The target is a bacterial protein of the YdhR family. Its binding site is formed mainly by helices, with a few strand residues, and mixes charged, aromatic and aliphatic side chains.

Target sequence: MGGQKKAMWVLFKMEDMPSKEEMRKRFSNLYHIYRDHPAIDSKCWWVNEERLEWGAFYIFKSEELLEEYLESDLWVKEIPERWGVKPEVTIVDPGPILCKETVTAPENSWLT

Starting design, a 75-residue minibinder: SYSYDDLLDLMMEVAQEFMRRHRDQGLSFEERLAFFRDYAAGNPDVRAFLEAAPGLTPEDVDRAAENGLDSMFMP

A model of the two together, with the target as the first chain:
């Protein structure tokens, strides 16, 4: 039940990336899908506008669920077909999480 | 007044519904985009929005539809 969680770090490198504000809107549009996703405990999208990179860090309830997610039509067909690039995926064992009370995580804004 | 950003927000919502109904069709993005443009043009909320926003051009509509559909392919 409190078994091993698994996490992944995902990176997209783009030749032409939407602005940071447009990316925030797209992440916010997807927020409830991931909030309600049965396999995922935690997710943080990120952007580096200067490097034209974006991605997310996910924590999955288990390795099996992470593997199933990566085998979904979204990952196997739709992402490669739309973007032409394969994102970098690094699978890791998540460690302890530190989140101080001074950190807010509102769903519709950048973390402040 | 109604802006491009407002249209984009609406198109992202319409794209969620579109993908929910038309997922698993084995289509390229260009084919999906063409079908999505027809789907969005028939959507009564989109039609009402565009009637209330005469300053948005057909190019704005095409761009918002593509960007709205793009949002569904971001993990």
């Amino acid at each position: 039940m409190g078994g091993q969680k698994k996490a992944m770090w995902v990176l997209f490198k783009m030749e032409d990336m939407p602005s940071k504000e447009e990316m925030r809107k797209r992440f916010s549009n997807l927020y409830h899908i991931y909030r309600d996703h049965p396999a995922i405990d935690s997710k943080c999208w990120w952007v580096n506008e200067e490097r034209l990179e974006w991605g997310a860090f996910y924590i999955f309830k288990s390795e099996e669920l992470l593997e199933e997610y990566l085998e979904s039509d979204l990952w196997v067909k739709e992402i490669p077909e739309r973007w032409g690039v394969k994102p970098e995926v690094t699978i890791v064992d998540p460690g302890p999480i530190l989140c101080k009370e001074t950190v807010t995580a509102p769903e519709n804004s950048w973390l402040t | 007044s109604y802006s491009y950003d407002d249209l984009l927000d609406l198109m992202m919502e319409v794209a969620q519904e579109f993908m929910r109904r038309h997922r698993d069709q084995g289509l390229s993005f260009e084919e999906r985009l063409a079908f999505f443009r027809d789907y969005a043009a028939g959507n009564p909320d989109v039609r009402a929005f565009l009637e209330a926003a005469p300053g948005l051009t057909p190019e704005d509509v095409d761009r918002a539809a593509e960007n709205g559909l793009d949002s569904m392919f971001m993990p």

All structures and effects on binding come from computational prediction, and none is measured. Every swap is made in the binder and judged against the current lead, the best design up to that point.

## Trial 1: position 71

With threonine in place of Ser71, predicted binding rises sharply. The starting design has no reliable placement on the target, whereas the variant docks with Thr71, in its fourth helix, against target Arg26. The added methyl group may help seat this helix. The variant becomes the current lead.

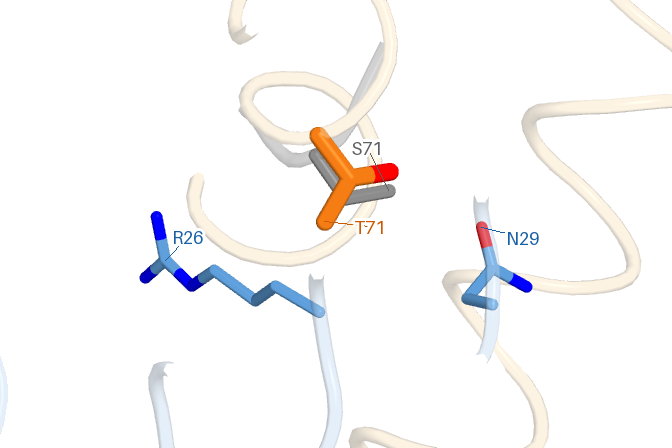
Threonine (orange) in place of Ser71 (gray), with target Arg26 and Asn29 (blue). Only one of the repeated predictions is pictured each time, with dashes for its possible hydrogen bonds; only those that persist from model to model count as bonds in the text.

## Trial 2: positions 72 and 75

Modelled affinity with lysine in place of Met72 and threonine in place of Pro75 is severely compromised. Binder Met72 only grazes the target, but the terminal Pro75 nestles against target Phe12, Trp75 and Ile79 and makes a backbone hydrogen bond to target Tyr58. The variant no longer docks reliably. A polar residue may suit that hydrophobic patch poorly, though the swaps cannot be separated. Neither is kept.

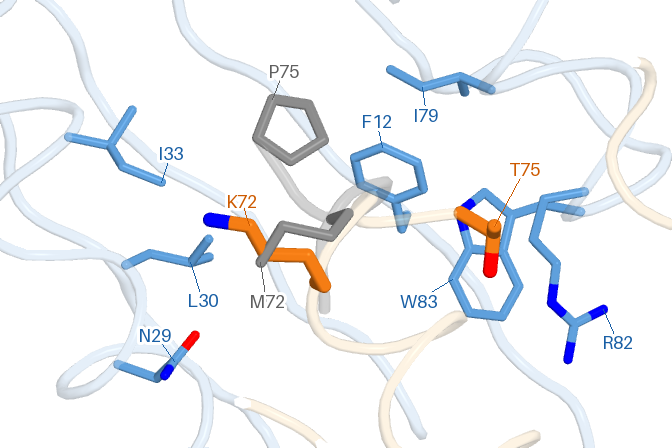
Lysine in place of Met72 and threonine in place of Pro75, overlaid on the earlier pose, with target residues including Phe12, Leu30 and Ile79.

## Trial 3: position 13

Leucine in place of Glu13 moves predicted binding essentially nowhere. Either side chain, in the first helix, only brushes target Asn29. The current lead stands.

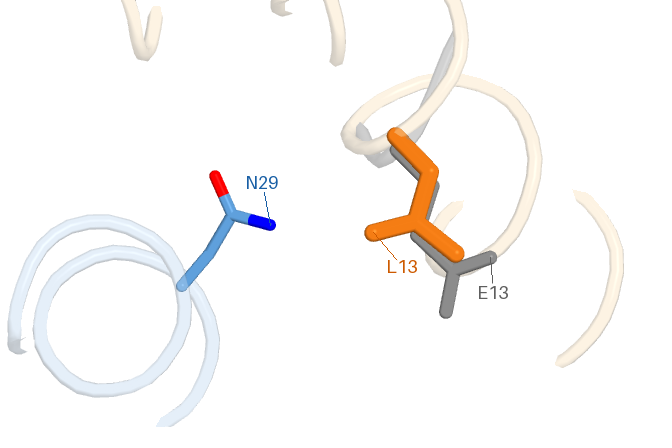
Leucine in place of Glu13, with target Asn29.

## Trial 4: position 13

With arginine in place of Glu13, computed binding holds about steady. Contact with target Asn29 remains marginal, which probably explains why acidic, hydrophobic and basic side chains fare alike. Binder Glu13 stays.

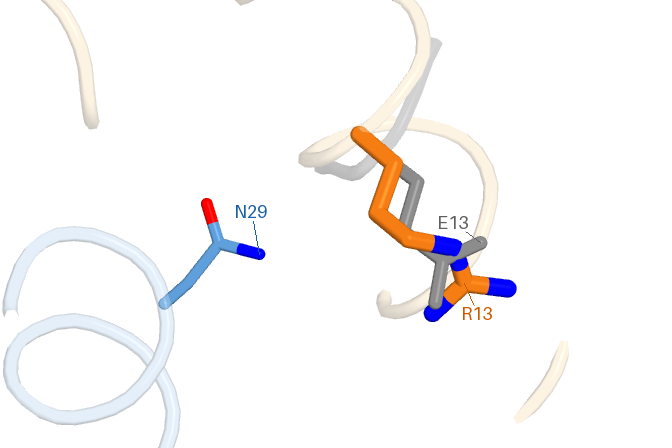
Arginine in place of Glu13, with target Asn29.

## Trial 5: positions 23 and 27

Predicted affinity with tyrosine in place of Arg23 and phenylalanine in place of Leu27 is much reduced. In this binder loop, Tyr23 still rests on target Glu78 but cannot reproduce arginine's salt bridge, and position 27 stays peripheral. The lost charge pair may outweigh a new one between binder Asp70 and target Arg26, although neither swap is tested alone. Both are discarded.

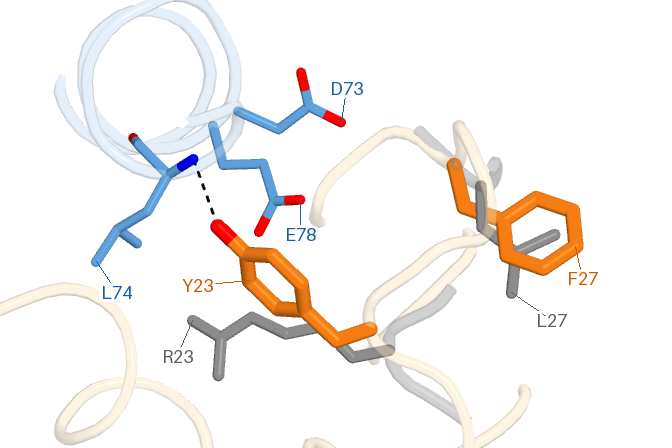
Tyrosine in place of Arg23 and phenylalanine in place of Leu27, with target Asp73, Leu74 and Glu78.

## Trial 6: positions 12 and 16

Phenylalanine in place of Met12 and glutamate in place of Gln16 push predicted binding upward. In the first helix, Met12 lies along target Lys25, Arg26 and Asn29, while the new ring covers target Asn29 and Leu30. Position 16 exchanges hydrogen bonds with target Asn29 for one with target His32, and leans on target Ile33.

Nearby, binder Asp9 gains a hydrogen bond to target Asn29, binder Asn67 and Thr71 gain packing, and binder Leu8 eases off target Glu22. The benefit may reflect this wider adjustment and cannot be assigned to either swap. Both enter the current lead.

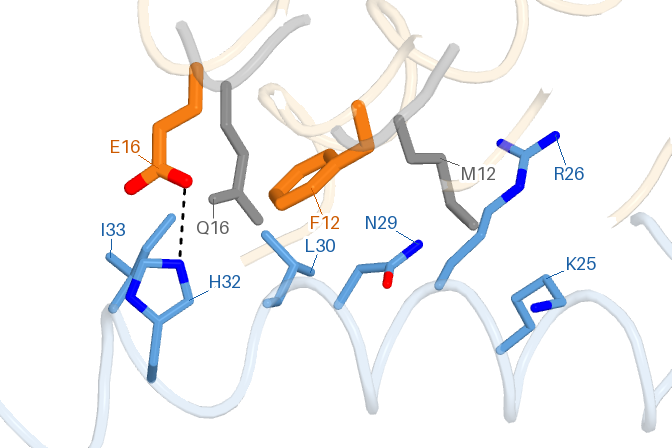
Phenylalanine in place of Met12 and glutamate in place of Gln16, with target residues including Asn29, Leu30, His32 and Ile33.

## Trial 7: position 8

With glutamate in place of Leu8, modelled binding rises. The leucine, in the first helix, hardly reaches target Glu22 and Lys25. Glutamate forms a salt bridge with that lysine, and binder Asp5 adds a backbone hydrogen bond to it. These gains appear to outweigh placing binder Glu8 near target Glu22 and binder Asp24 near target Asp73, both like-charge pairs. The swap is carried forward.

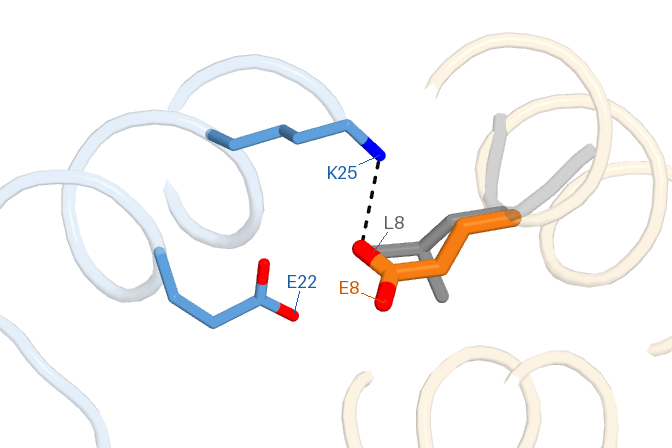
Glutamate in place of Leu8, with target Glu22 and Lys25.

## Trial 8: position 5

Expected affinity with tryptophan in place of Asp5 is compromised. The large ring, early in the first helix, lies against target Glu22 and Lys25, but the backbone hydrogen bond to that lysine disappears. Bulk seems a poor substitute for polar contact on this charged surface. Binder Asp5 is retained.

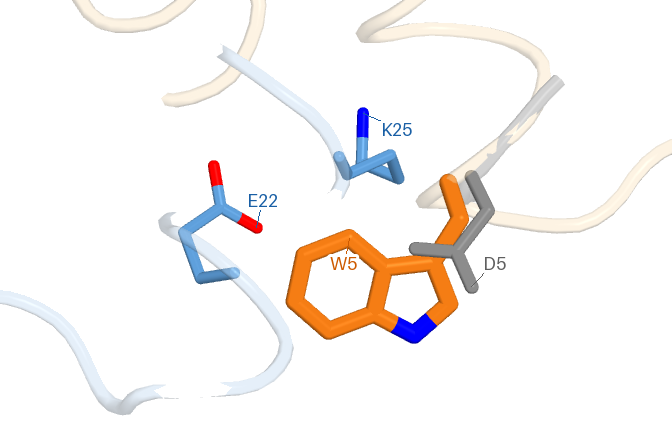
Tryptophan in place of Asp5, with target Glu22 and Lys25.

## Trial 9: positions 28 and 73

Aspartate in place of Ser28 and methionine in place of Phe73 push computed binding downward. Loop position 28 still only skims target Glu81. Methionine, in the fourth helix, preserves the packing on target Glu78, Arg82 and Trp83 and the backbone hydrogen bond to the last. These direct contacts do not explain the decline, though binder Arg32 moving near the like-charged target Lys77 may contribute. Neither swap is kept.

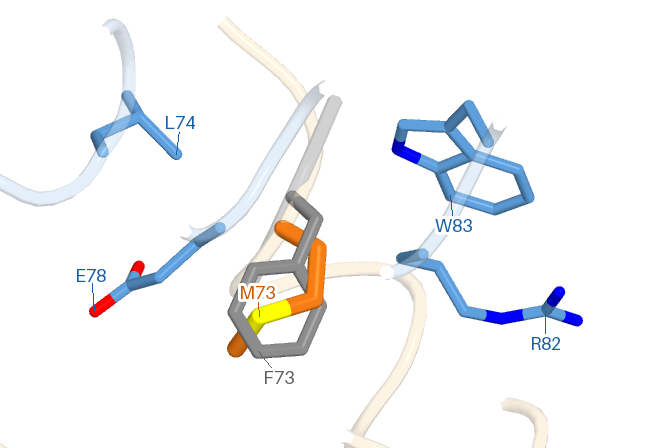
Methionine in place of Phe73, with target Leu74, Glu78, Arg82 and Trp83.

## Trial 10: position 29

With tyrosine in place of Phe29, predicted binding stays roughly level. The ring, in the second helix, still meets target Arg82 and now hydrogen-bonds to it, while binder Phe73 loses its packing on target Trp83. The two effects may cancel. The current lead is unchanged.

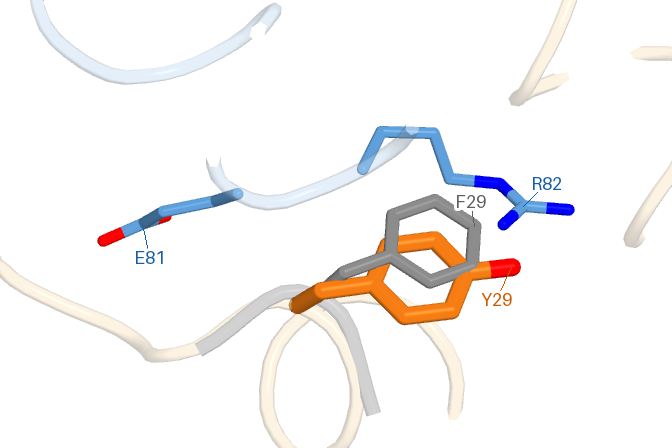
Tyrosine in place of Phe29, with target Glu81 and Arg82.

## Trial 11: position 9

Modelled affinity with valine in place of Asp9 is reduced. From the first helix, aspartate makes a salt bridge with target Lys25 and a hydrogen bond with target Asn29, and valine's side chain can make neither. Binder Asp5 takes over the salt bridge but gives up its backbone hydrogen bond, apparently an incomplete repair. Binder Asp9 stays.

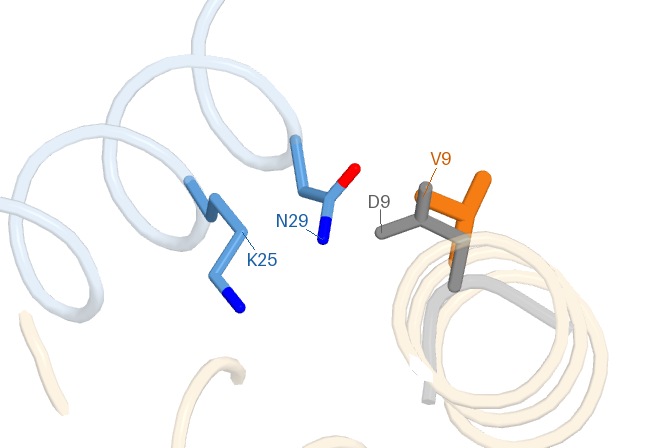
Valine in place of Asp9, with target Lys25 and Asn29.

## Trial 12: positions 8 and 16

Phenylalanine in place of Glu8 and lysine in place of Glu16 push predicted binding steeply downward. The new residues touch target Lys25 and Ile33, respectively, but the salt bridge to target Lys25 and the hydrogen bond to target His32 are gone. Other losses include the salt bridge between binder Glu66 and target Arg82. The missing polar contacts are a plausible cause, and the pair is dropped.

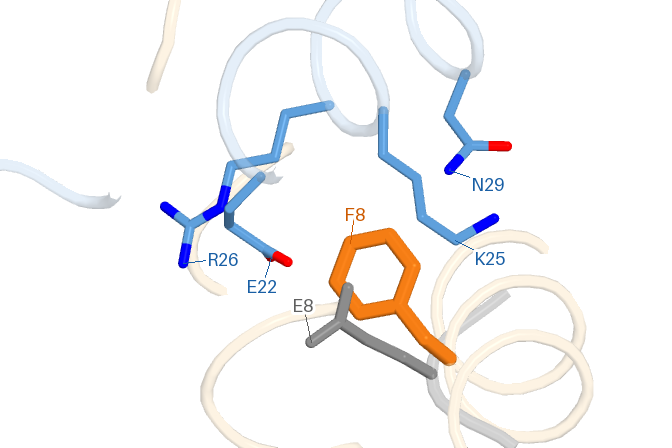
Phenylalanine in place of Glu8, with target Glu22, Lys25, Arg26 and Asn29.

## Trial 13: positions 8 and 16

With tyrosine in place of Glu8 and leucine in place of Glu16, computed binding drops sharply. Tyrosine lies across target Lys25 and Arg26, and leucine meets target Ile33, but the glutamates' salt bridge and hydrogen bond are again lost. Packing alone seems not to replace them, although each position's share is unresolved. Both glutamates remain.

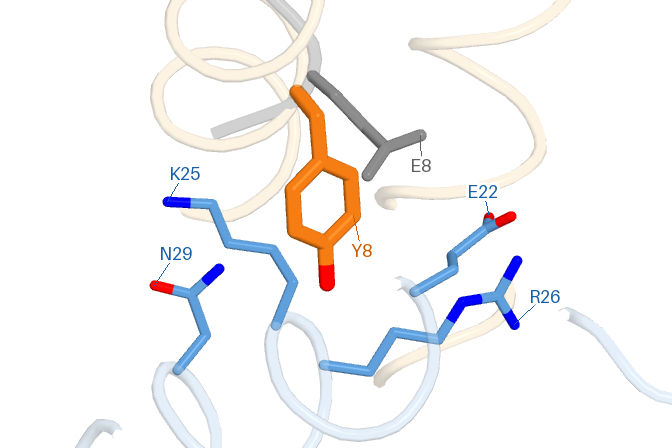
Tyrosine in place of Glu8, with target Glu22, Lys25, Arg26 and Asn29.

## Trial 14: position 67

Predicted affinity with tryptophan in place of Asn67 is severely compromised. Asparagine, in the fourth helix, hydrogen-bonds to target Arg26. Tryptophan bonds to target Glu22 instead and also spreads over target Lys25, Arg26 and Asn29. Across the interface, binder Arg23 and Glu66 lose their salt bridges to target Glu78 and Arg82, suggesting that the bulky ring shifts the whole binder. The swap is not kept.

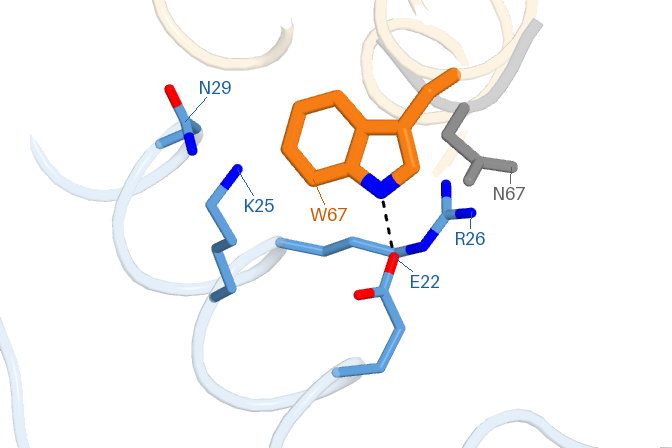
Tryptophan in place of Asn67, with target Glu22, Lys25, Arg26 and Asn29.

## Trial 15: positions 73 and 74

Leucine in place of Phe73 and valine in place of Met74 push modelled binding downward. Leucine keeps the partners of phenylalanine. In the binder's tail, methionine reaches target Met23, Arg26, Trp54 and Trp83, whereas valine meets target Phe27, Leu30 and Trp54. Binder Pro75 gains backbone hydrogen bonds but leaves target Leu74. The smaller side chains may fill this region less well. The current lead stands.

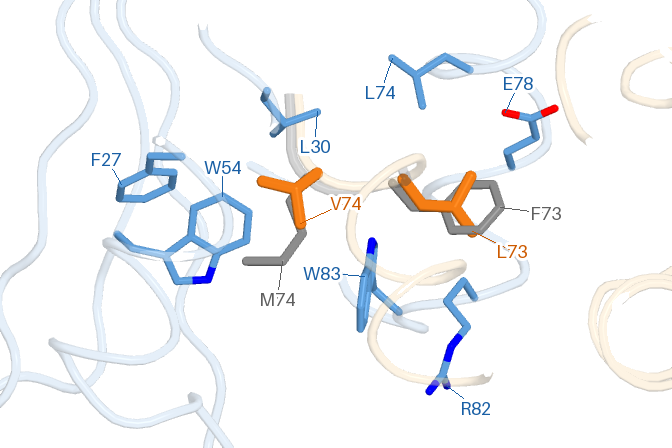
Leucine in place of Phe73 and valine in place of Met74, with target residues including Phe27, Trp54 and Trp83.

## Trial 16: positions 12 and 24

With valine in place of Phe12 and alanine in place of Asp24, expected binding falls steeply. Valine retains contact with target Asn29 but not target Leu30. Alanine, in a loop, removes the like-charge pairing with target Asp73 and makes no lasting contact. Since that should relieve repulsion, the lost ring is the likelier cause, though this is not tested alone. Neither swap is adopted.

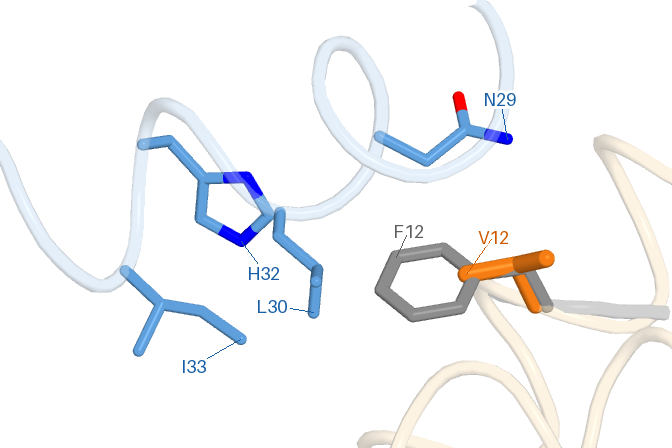
Valine in place of binder Phe12, with target Asn29, Leu30, His32 and Ile33.

## Trial 17: positions 12 and 75

Computed affinity with tyrosine in place of Phe12 and methionine in place of Pro75 is much reduced. Tyrosine hydrogen-bonds to the backbone of target Asn29 but loses target Leu30. Methionine gives up target Leu74 and extends to target Val10, Trp54 and Pro87, while binder Phe73 and Met74 both stop packing against target Trp83. The longer side chain may displace the tail, but either swap could be responsible. Both are discarded.

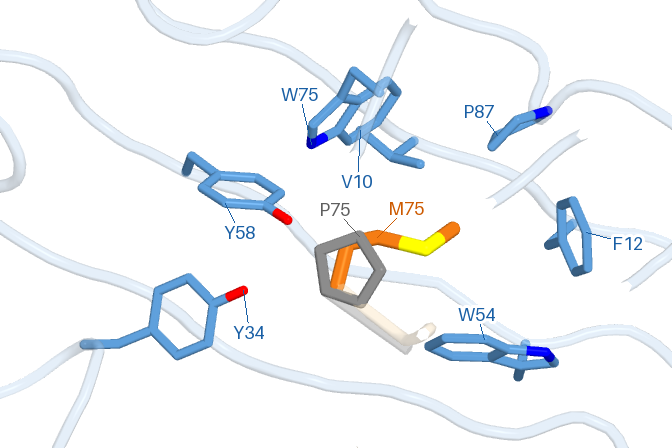
Methionine in place of Pro75, with target residues including Val10, Phe12, Trp54 and Trp75.

## Final design

The best design carries glutamate in place of Leu8, phenylalanine in place of Met12, glutamate in place of Gln16 and threonine in place of Ser71. Its predicted binding is far better than that of the start, and its interface is confidently modelled.

Final sequence: SYSYDDLEDLMFEVAEEFMRRHRDQGLSFEERLAFFRDYAAGNPDVRAFLEAAPGLTPEDVDRAAENGLDTMFMP

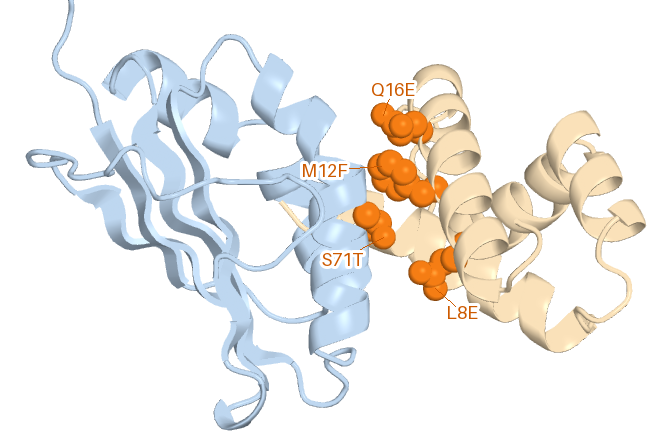
The final complex, with the target pale blue, the binder pale orange and side chains that differ from the start as orange spheres.

Along the binder's first helix, the predictions favor acidic residues at positions 5, 8 and 9 around target Lys25. They also favor, as a pair, phenylalanine at 12 against target Asn29 and Leu30 and glutamate at 16 beside target His32. At the binder's other end they favor threonine at 71 and a compact asparagine at 67, both against target Arg26, with Phe73, Met74 and Pro75 occupying the largely hydrophobic region around target Trp54, Trp75 and Trp83. Salt bridges from binder Arg23 and Arg32 to target Glu78, and from binder Glu66 and Asp70 to target Arg82, complete the modelled interface.

Binder position 13 tolerates varied chemistry, and position 29 accepts phenylalanine or tyrosine. The predictions disfavor trading charge pairs for hydrophobic contact, placing tryptophan at 5 or 67, and every tested combination that alters the last three residues. On this target, a side chain that touches more residues does not reliably improve predicted binding.